# Fitting a nanobody to a helix-turn-helix regulator

A helical protein surface mixes oily side chains with charged groups and exposed stretches of backbone. A binder has to cover the oily parts while offering partners to any polar groups it takes out of water. Here that surface belongs to a helix-turn-helix transcriptional regulator from Enterobacterales, and the binder is a nanobody with three binding loops, CDR1, CDR2 and CDR3.

Target sequence: MTAYELRLWRCGMGWTQERASEELGVSFPTYKRMELKRNGKLPATIPLTVEYATTTLTLKAMLQGFHQMNKAQVLIQLQQILSGDRNDT

Starting nanobody: EVQLVESGGGLVQPGGSLRLSCAASGFTSNYNYSSWVRQAPGKGLEWVATISDRSGLTDYVDSVKGRFTISRDNAKKSLYLQMNSLRAEDTAVYYCAKSFFYPRTGNFAYRGQGTLVTVSS

Computed backbone of the complex, before any changes:
């Protein structure tokens, strides 16, 4: 997960950076650094634990809309998650 | 009943402009993203543009940056794609789509039937 993908996730949830930090259980300054392309000399990296938490939070949002989805729609969403983050797909 | 209906396609000359519309109905939950994807003749689905429904953050495939603008009207439940400076390679069937996950591919859980855009001299 890149810093840009994290920002897209947060904007999809409709949250401020402060709200996203609270939902992820990280400090606000730590979250702000994760959304930066660079952190000092190196590109910022997103911990796998954060990536999994964003996936879990998105799944929780999807469950609230579950009653509107047919089986095929649910399977497409789950297949995207379960096949992993492949950049070539 | 959940529906997405695309419209506004047609035949235009290179350098021309076209505005696509997508009407959404029957949704009782807010999805995270609204997107345009396209399929050129004999090709797979290509992601074109996405807007975050709640925040309005936009993103585009590099080939359309500066030429296409995605927008939304949440009150009308509508999604738009303003296409300027059209090129022959923009010829495709255009679909609108909604998703909870940011689109990583052109394959979406829900999309409409599409509207054809043909760019030809």
């Amino acid at each position: 997960m890149t810093a840009y993908e994290l920002r897209l996730w947060r904007c999809g949830m409709g949250w401020t950076q402060e709200r996203a930090s609270e939902e992820l259980g990280v400090s606000f300054p730590t979250y702000k650094r994760m959304e930066l392309k660079r952190n000092g000399k190196l590109p910022a990296t997103i911990p796998l634990t954060v990536e999994y938490a964003t996936t879990t939070l998105t799944l929780k949002a999807m469950l609230q809309g579950f009653h509107q989805m047919n089986k095929a729609q649910v399977l497409i969403q789950l297949q995207q998650i379960l096949s992993g983050d492949r950049n070539d797909t | 009943e959940v529906q997405l209906v695309e419209s506004g396609g047609g035949l235009v000359q290179p350098g021309g402009s076209l505005r696509l519309s997508c009407a959404a109905s029957g949704f009782t939950s807010n999805y995270n993203y609204s997107s345009w994807v396209r399929q050129a003749p004999g090709k797979g689905l290509e992601w074109v543009a996405t807007i975050s429904d709640r925040s309005g953050l936009t993103d585009y495939v590099d080939s359309v940056k500066g030429r296409f603008t995605i927008s939304r009207d949440n009150a009308k439940k509508s999604l738009y794609l303003q296409m300027n400076s059209l090129r022959a390679e923009d010829t495709a069937v255009y679909y609108c789509a909604k998703s909870f996950f940011y689109p990583r591919t052109g394959n979406f859980a829900y999309r409409g039937q599409g509207t054809l855009v043909t760019v030809s001299s």

All structures and changes in binding described here are computed predictions, not measurements. Each step is compared with the working design, the best variant up to that point. Numbering runs sequentially along each chain, without an antibody scheme, and residues belong to the nanobody unless marked as the target's.

## Step 1: N32Y+R54N

With N32Y+R54N, predicted affinity falls, and the starting design stays. Asn32 in CDR1 rests against target Gly12, while Arg54 in CDR2 hydrogen-bonds to that glycine's backbone and lies against target Gly14. The variant cannot be placed reliably, and the effects of its two mutations cannot be separated.

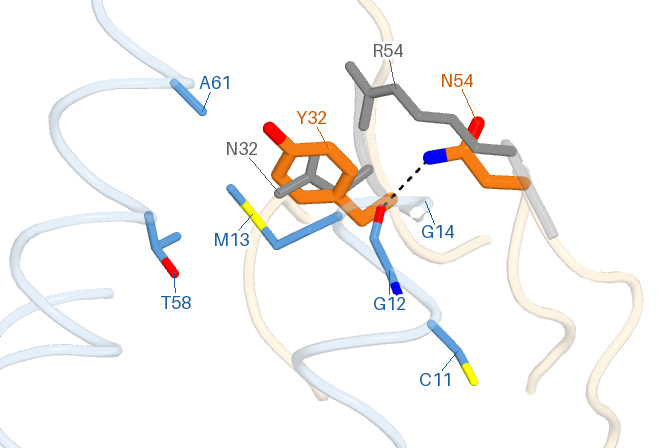
N32Y+R54N near target Cys11, Gly12, Met13 and Gly14, with old side chains in gray, new ones in orange and target residues in blue. The close-ups each come from a single predicted structure, whose polar contacts are dashed; a bond that most other predictions lack is treated as absent in the text.

## Step 2: D59R

D59R ranks higher and enters the working design. Asp59 in CDR2 hydrogen-bonds to target Tyr4, whereas arginine forms a salt bridge with target Glu5 and leans on target Leu8. Target Tyr4 now meets Leu57 and the backbone of Thr58, although Thr28 loses a backbone bond to target Gln68. Swapping a negative charge for a positive one near a glutamate probably explains the gain.

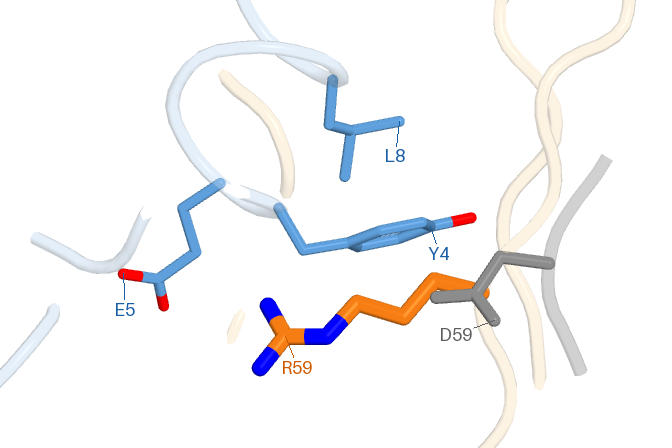
D59R with target Tyr4, Glu5 and Leu8.

## Step 3: S99Y+P103Y

S99Y+P103Y comes out far behind in the prediction. In CDR3, Ser99 only grazes target Gln77 and Gln80, and Pro103 has no consistent partner. The variant has no dependable binding geometry. Two large rings may crowd the loop, or removing proline may loosen its shape.

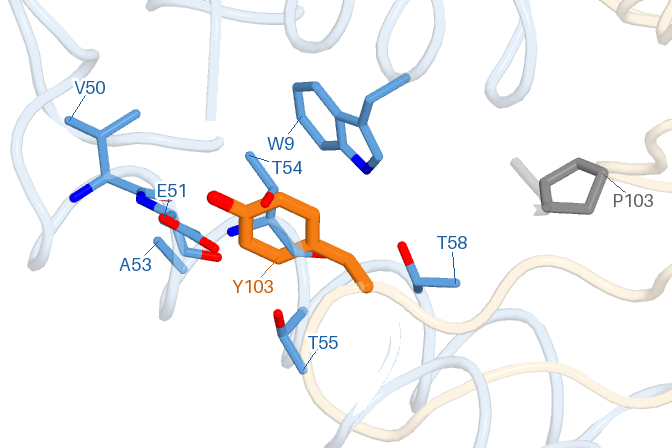
P103Y overlaid on the earlier design's pose, near target Trp9, Glu51, Thr54 and Thr55.

## Step 4: L57R

Predicted affinity falls steeply with L57R. Leu57 in CDR2 nestles among target Tyr4, Arg7, Leu8 and Cys11, and with arginine there the binding arrangement becomes uncertain. A positive charge probably suits neither this largely nonpolar contact nor the neighboring target Arg7.

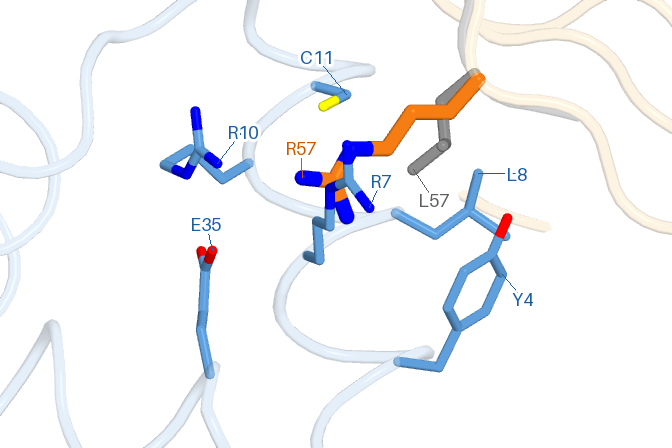
L57R overlaid on the earlier design's pose, with target Tyr4, Arg7, Leu8 and Cys11.

## Step 5: S55R+L57N

The pair S55R+L57N ranks much lower. Ser55 sits against target Cys11 and hydrogen-bonds to its backbone, beside the patch that Leu57 covers. No trustworthy complex emerges for the variant. Losing leucine's nonpolar surface would fit the previous step, but the bulky Arg55 may also contribute.

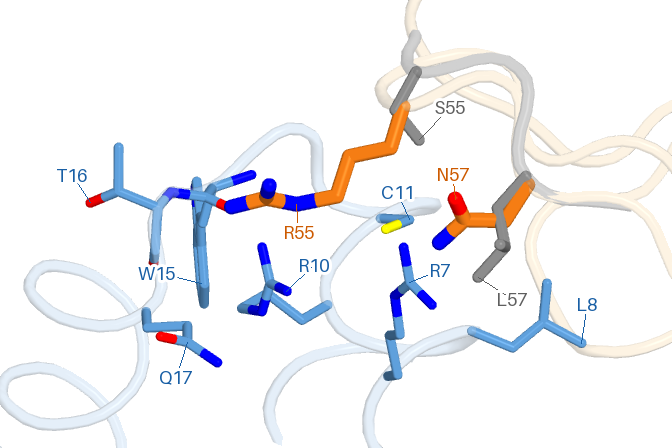
S55R+L57N overlaid on the earlier design's pose, near target Arg7, Leu8, Arg10 and Cys11.

## Step 6: G26R+F101Y

With G26R+F101Y, predicted affinity rises sharply, and both mutations are carried forward. Phe101 in CDR3 touches target Thr58 and Ile81. Tyrosine keeps those contacts, adds target Trp9, Thr54 and Thr55, and hydrogen-bonds to target Thr54, while its backbone bonds to target Gln80. Nearby, Arg104 gains bonds to the backbone of target Gln80 and Ile81, as Asn107 and Tyr110 lose hydrogen bonds.

In CDR1, Arg26 gives up glycine's backbone bond to target Gln68 and finds no lasting partner. The contacts point to Tyr101, whose ring and hydroxyl suit a partly oily, partly polar threonine surface, but neither mutation is tested alone.

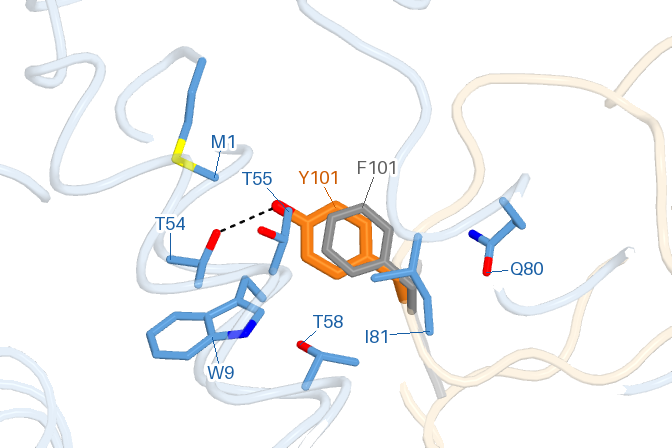
F101Y among target Trp9, Thr54, Thr55, Thr58, Gln80 and Ile81.

## Step 7: Y101T+A109Y

Y101T+A109Y comes out behind in the prediction. Thr101 touches only target Gln80 and Ile81, apparently too short to span tyrosine's site, and Arg104 loses its bonds to the target backbone. Tyr109 merely brushes target Ile76, where alanine sits snugly. Either mutation could carry the cost.

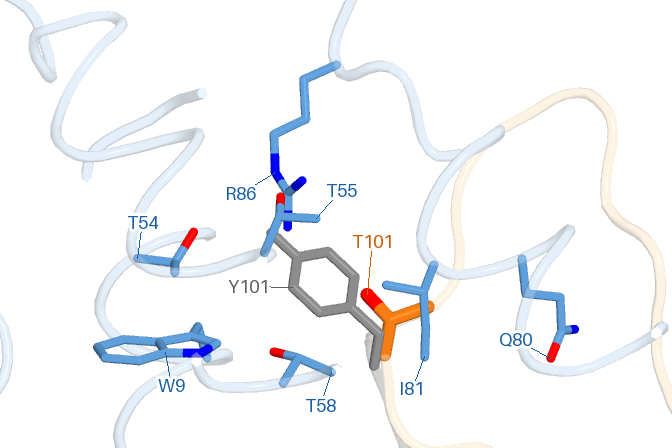
Y101T with target Trp9, Thr54, Gln80 and Ile81.

## Step 8: Y101E

Y101E ranks lower. Glutamate stays against target Gln80 and Ile81 but leaves the target's Trp9 and threonines, and the Arg104 bonds again disappear. Contacts gained elsewhere, including Phe100 with target Ala61, do not compensate. A charged group seems a poor substitute for a broad ring here.

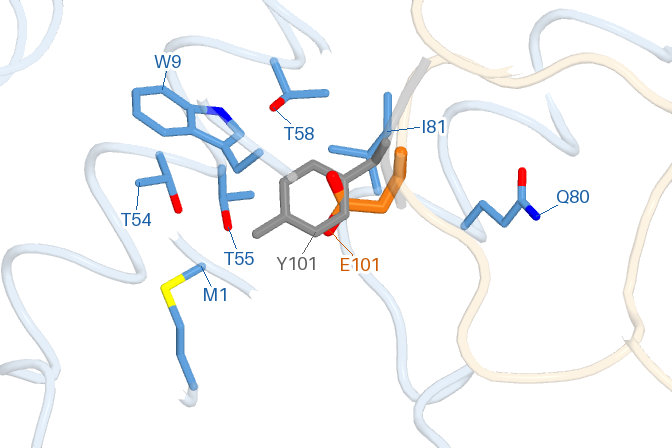
Y101E with target Trp9, Thr54, Thr58, Gln80 and Ile81.

## Step 9: S99K

Predicted affinity falls a long way with S99K. Serine makes only glancing contact with target Gln77 and Gln80, yet the lysine variant has no well-defined placement. Together with step 3, this suggests that position 99 has little room for a large side chain.

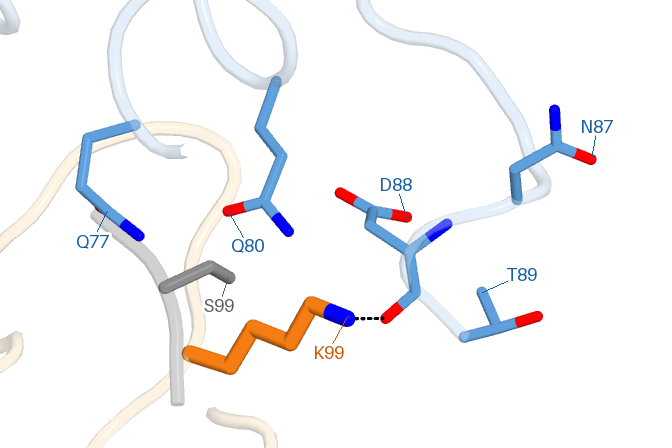
S99K near target Gln77 and Gln80.

## Step 10: F108L

F108L comes out ahead in the prediction and joins the working design. Phe108 in CDR3 skims target Ile76, and leucine touches target Gln80 just as lightly. These contacts do not explain the gain.

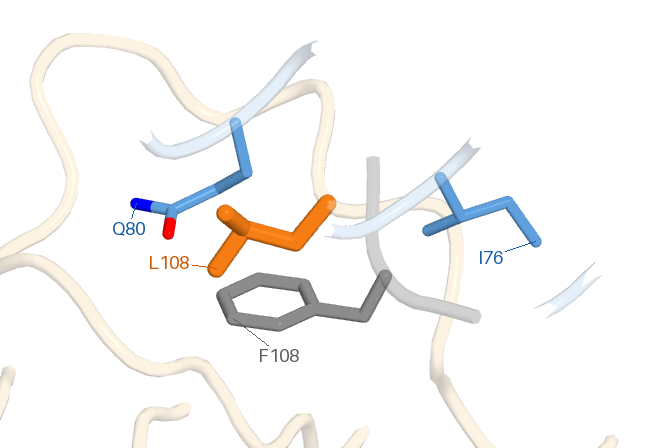
F108L beside target Ile76 and Gln80.

## Step 11: Y102H

Y102H ranks far lower. Tyr102 in CDR3 lies across target Met1, Glu5, Leu8 and Trp9, while the histidine variant cannot be positioned with confidence. The smaller, more polar ring probably covers this surface less well.

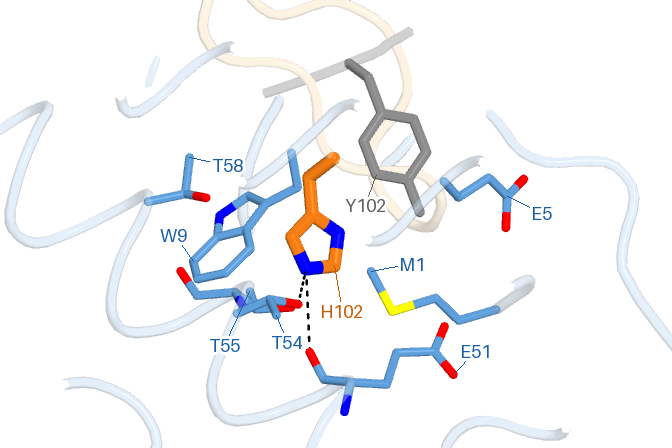
Y102H near target Met1, Glu5 and Trp9.

## Step 12: Y101M

With Y101M, predicted affinity falls. Methionine retains contact with target Trp9, Thr58 and Ile81 but loses target Thr54 and Thr55. The hydrogen bonds made by Tyr101 and Arg104 go too. Nonpolar bulk alone appears insufficient: like threonine and glutamate, methionine lacks tyrosine's combination of a flat ring and a polar tip.

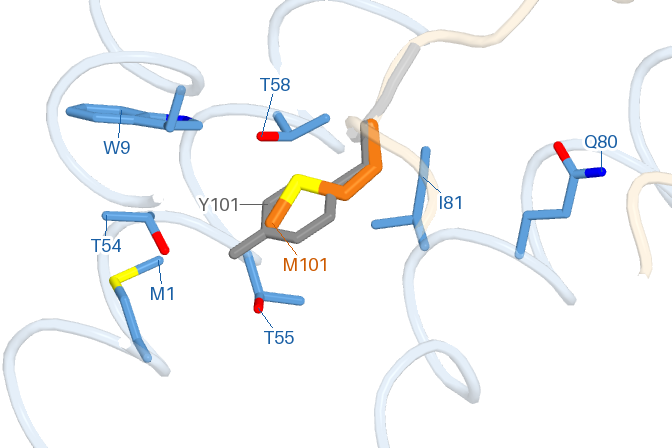
Y101M among target Trp9, Thr54, Thr55, Thr58 and Ile81.

## Step 13: Y31F

Y31F leaves predicted affinity about level and is not kept. Tyr31 in CDR1 hydrogen-bonds to target Gln73 and rests on target Gln77. Phenylalanine preserves only the latter contact, so the hydroxyl seems to add little, perhaps because water can take its place.

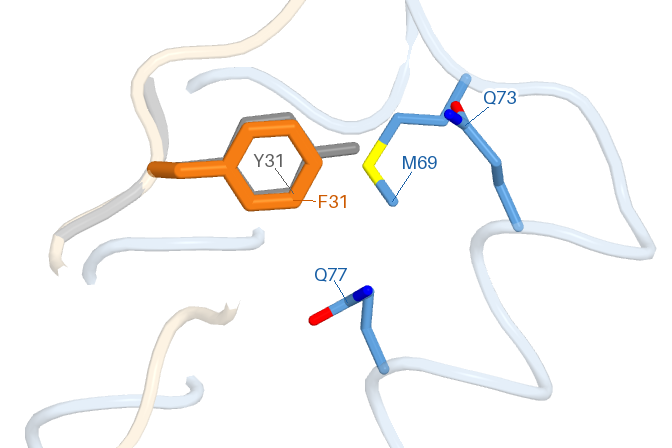
Y31F with target Met69, Gln73 and Gln77.

## Step 14: Y33A

Y33A comes out far behind in the prediction. Tyr33 in CDR1 covers target Leu8 and Gly12 and hydrogen-bonds to the backbone of target Leu8 and Trp9. With alanine, no reliable complex is predicted. Glycine leaves a hollow on a helix, which tyrosine plausibly fills while reaching the exposed backbone. Alanine removes ring and hydroxyl together, so their separate worth is unknown.

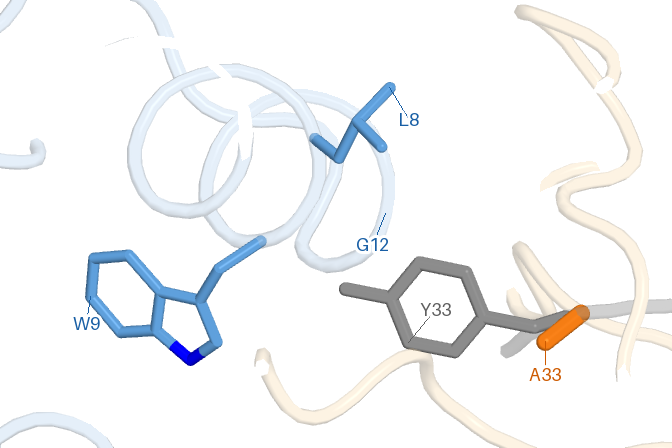
Y33A beside target Leu8, Trp9 and Gly12.

## Step 15: S55I+Y110S

S55I+Y110S ranks about the same, so the working design stands. Ile55 loses serine's bond to the backbone of target Cys11 but touches both that residue and target Gly14. Ser110 trades tyrosine's contact with target Gln73 for a hydrogen bond to target Gln77, and the backbones of Arg104 and Thr105 gain bonds to target Asp85. Gains and losses may simply cancel.

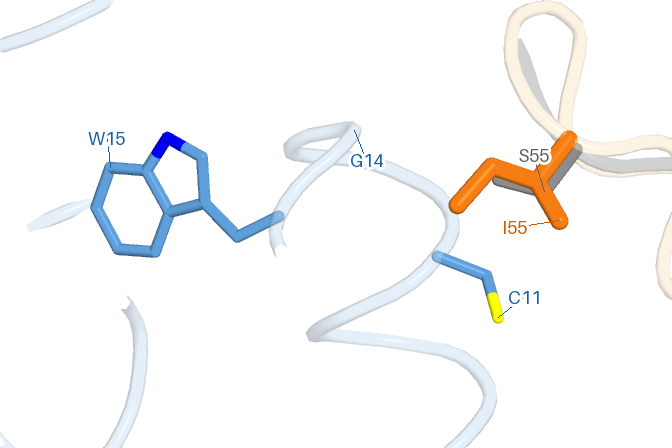
S55I near target Cys11, Gly14 and Trp15.

## Step 16: T105S

Predicted affinity is essentially unchanged by T105S, and threonine stays. Thr105 in CDR3 has only a marginal contact with target Asp85, and serine has none that persists. The missing methyl group probably has little to do at this edge of the interface.

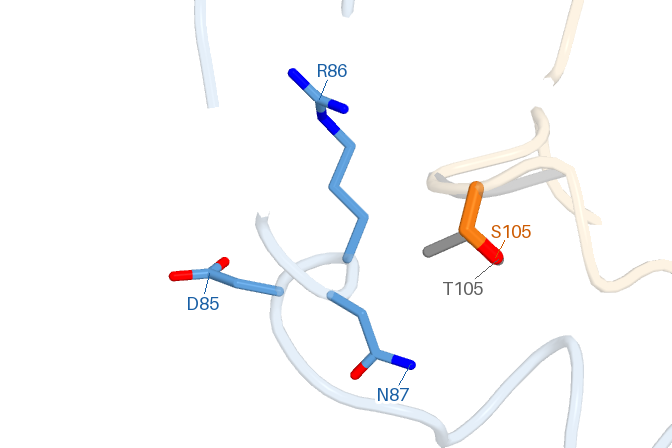
T105S near target Asp85, Arg86 and Asn87.

## Step 17: R54N

On its own, R54N ranks much lower. Like arginine, asparagine bonds to the backbone of target Gly12 and touches target Gly14. However, the nanobody shifts on the target, and Ser99 loses contact with target Gln80. The local contacts do not explain so large a drop, though arginine's length may let it reach this spot without displacing the other loops.

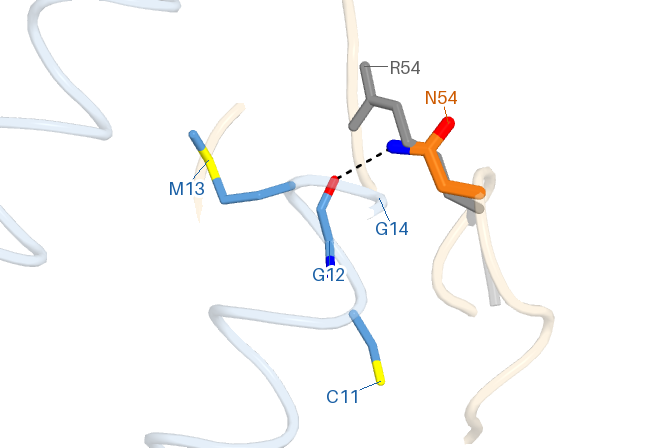
R54N with target Cys11, Gly12, Met13 and Gly14.

## The final design

The best design overall carries G26R+D59R+F101Y+F108L. It comes out far ahead of the start in the prediction, and its interface is modelled with confidence.

Final sequence: EVQLVESGGGLVQPGGSLRLSCAASRFTSNYNYSSWVRQAPGKGLEWVATISDRSGLTRYVDSVKGRFTISRDNAKKSLYLQMNSLRAEDTAVYYCAKSFYYPRTGNLAYRGQGTLVTVSS

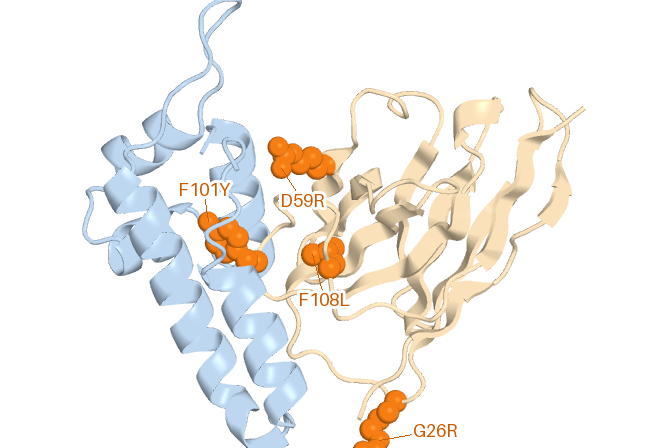
The whole final complex, with the target in pale blue, the nanobody in pale orange and the side chains that differ from the start as orange spheres.

## What this target wants from a binder

The predictions favor tyrosines at positions 33, 101 and 102, gathered around target Leu8 and Trp9. Tyr33 reaches the helix backbone, Tyr101 spans the threonine surface and bonds to target Thr54, and Tyr102 covers the start of the target chain. Phe100 adds nonpolar contact with target Met62, Met69 and Ile81, although no step varies it.

In CDR2, they favor nonpolar leucine at 57, positive arginine at 59 facing target Glu5, and long arginine at 54 beside the target's glycines. In CDR3, they prefer small serine at 99 and, for unclear reasons, leucine over phenylalanine at 108. Positions 31 and 105 tolerate conservative mutations, and 55 and 110 tolerate isoleucine and serine as a pair.

The changes to avoid, on these predictions, are a positive charge at 57, bulk at 99, a shortened side chain at 54, and smaller or non-aromatic replacements for the central tyrosines.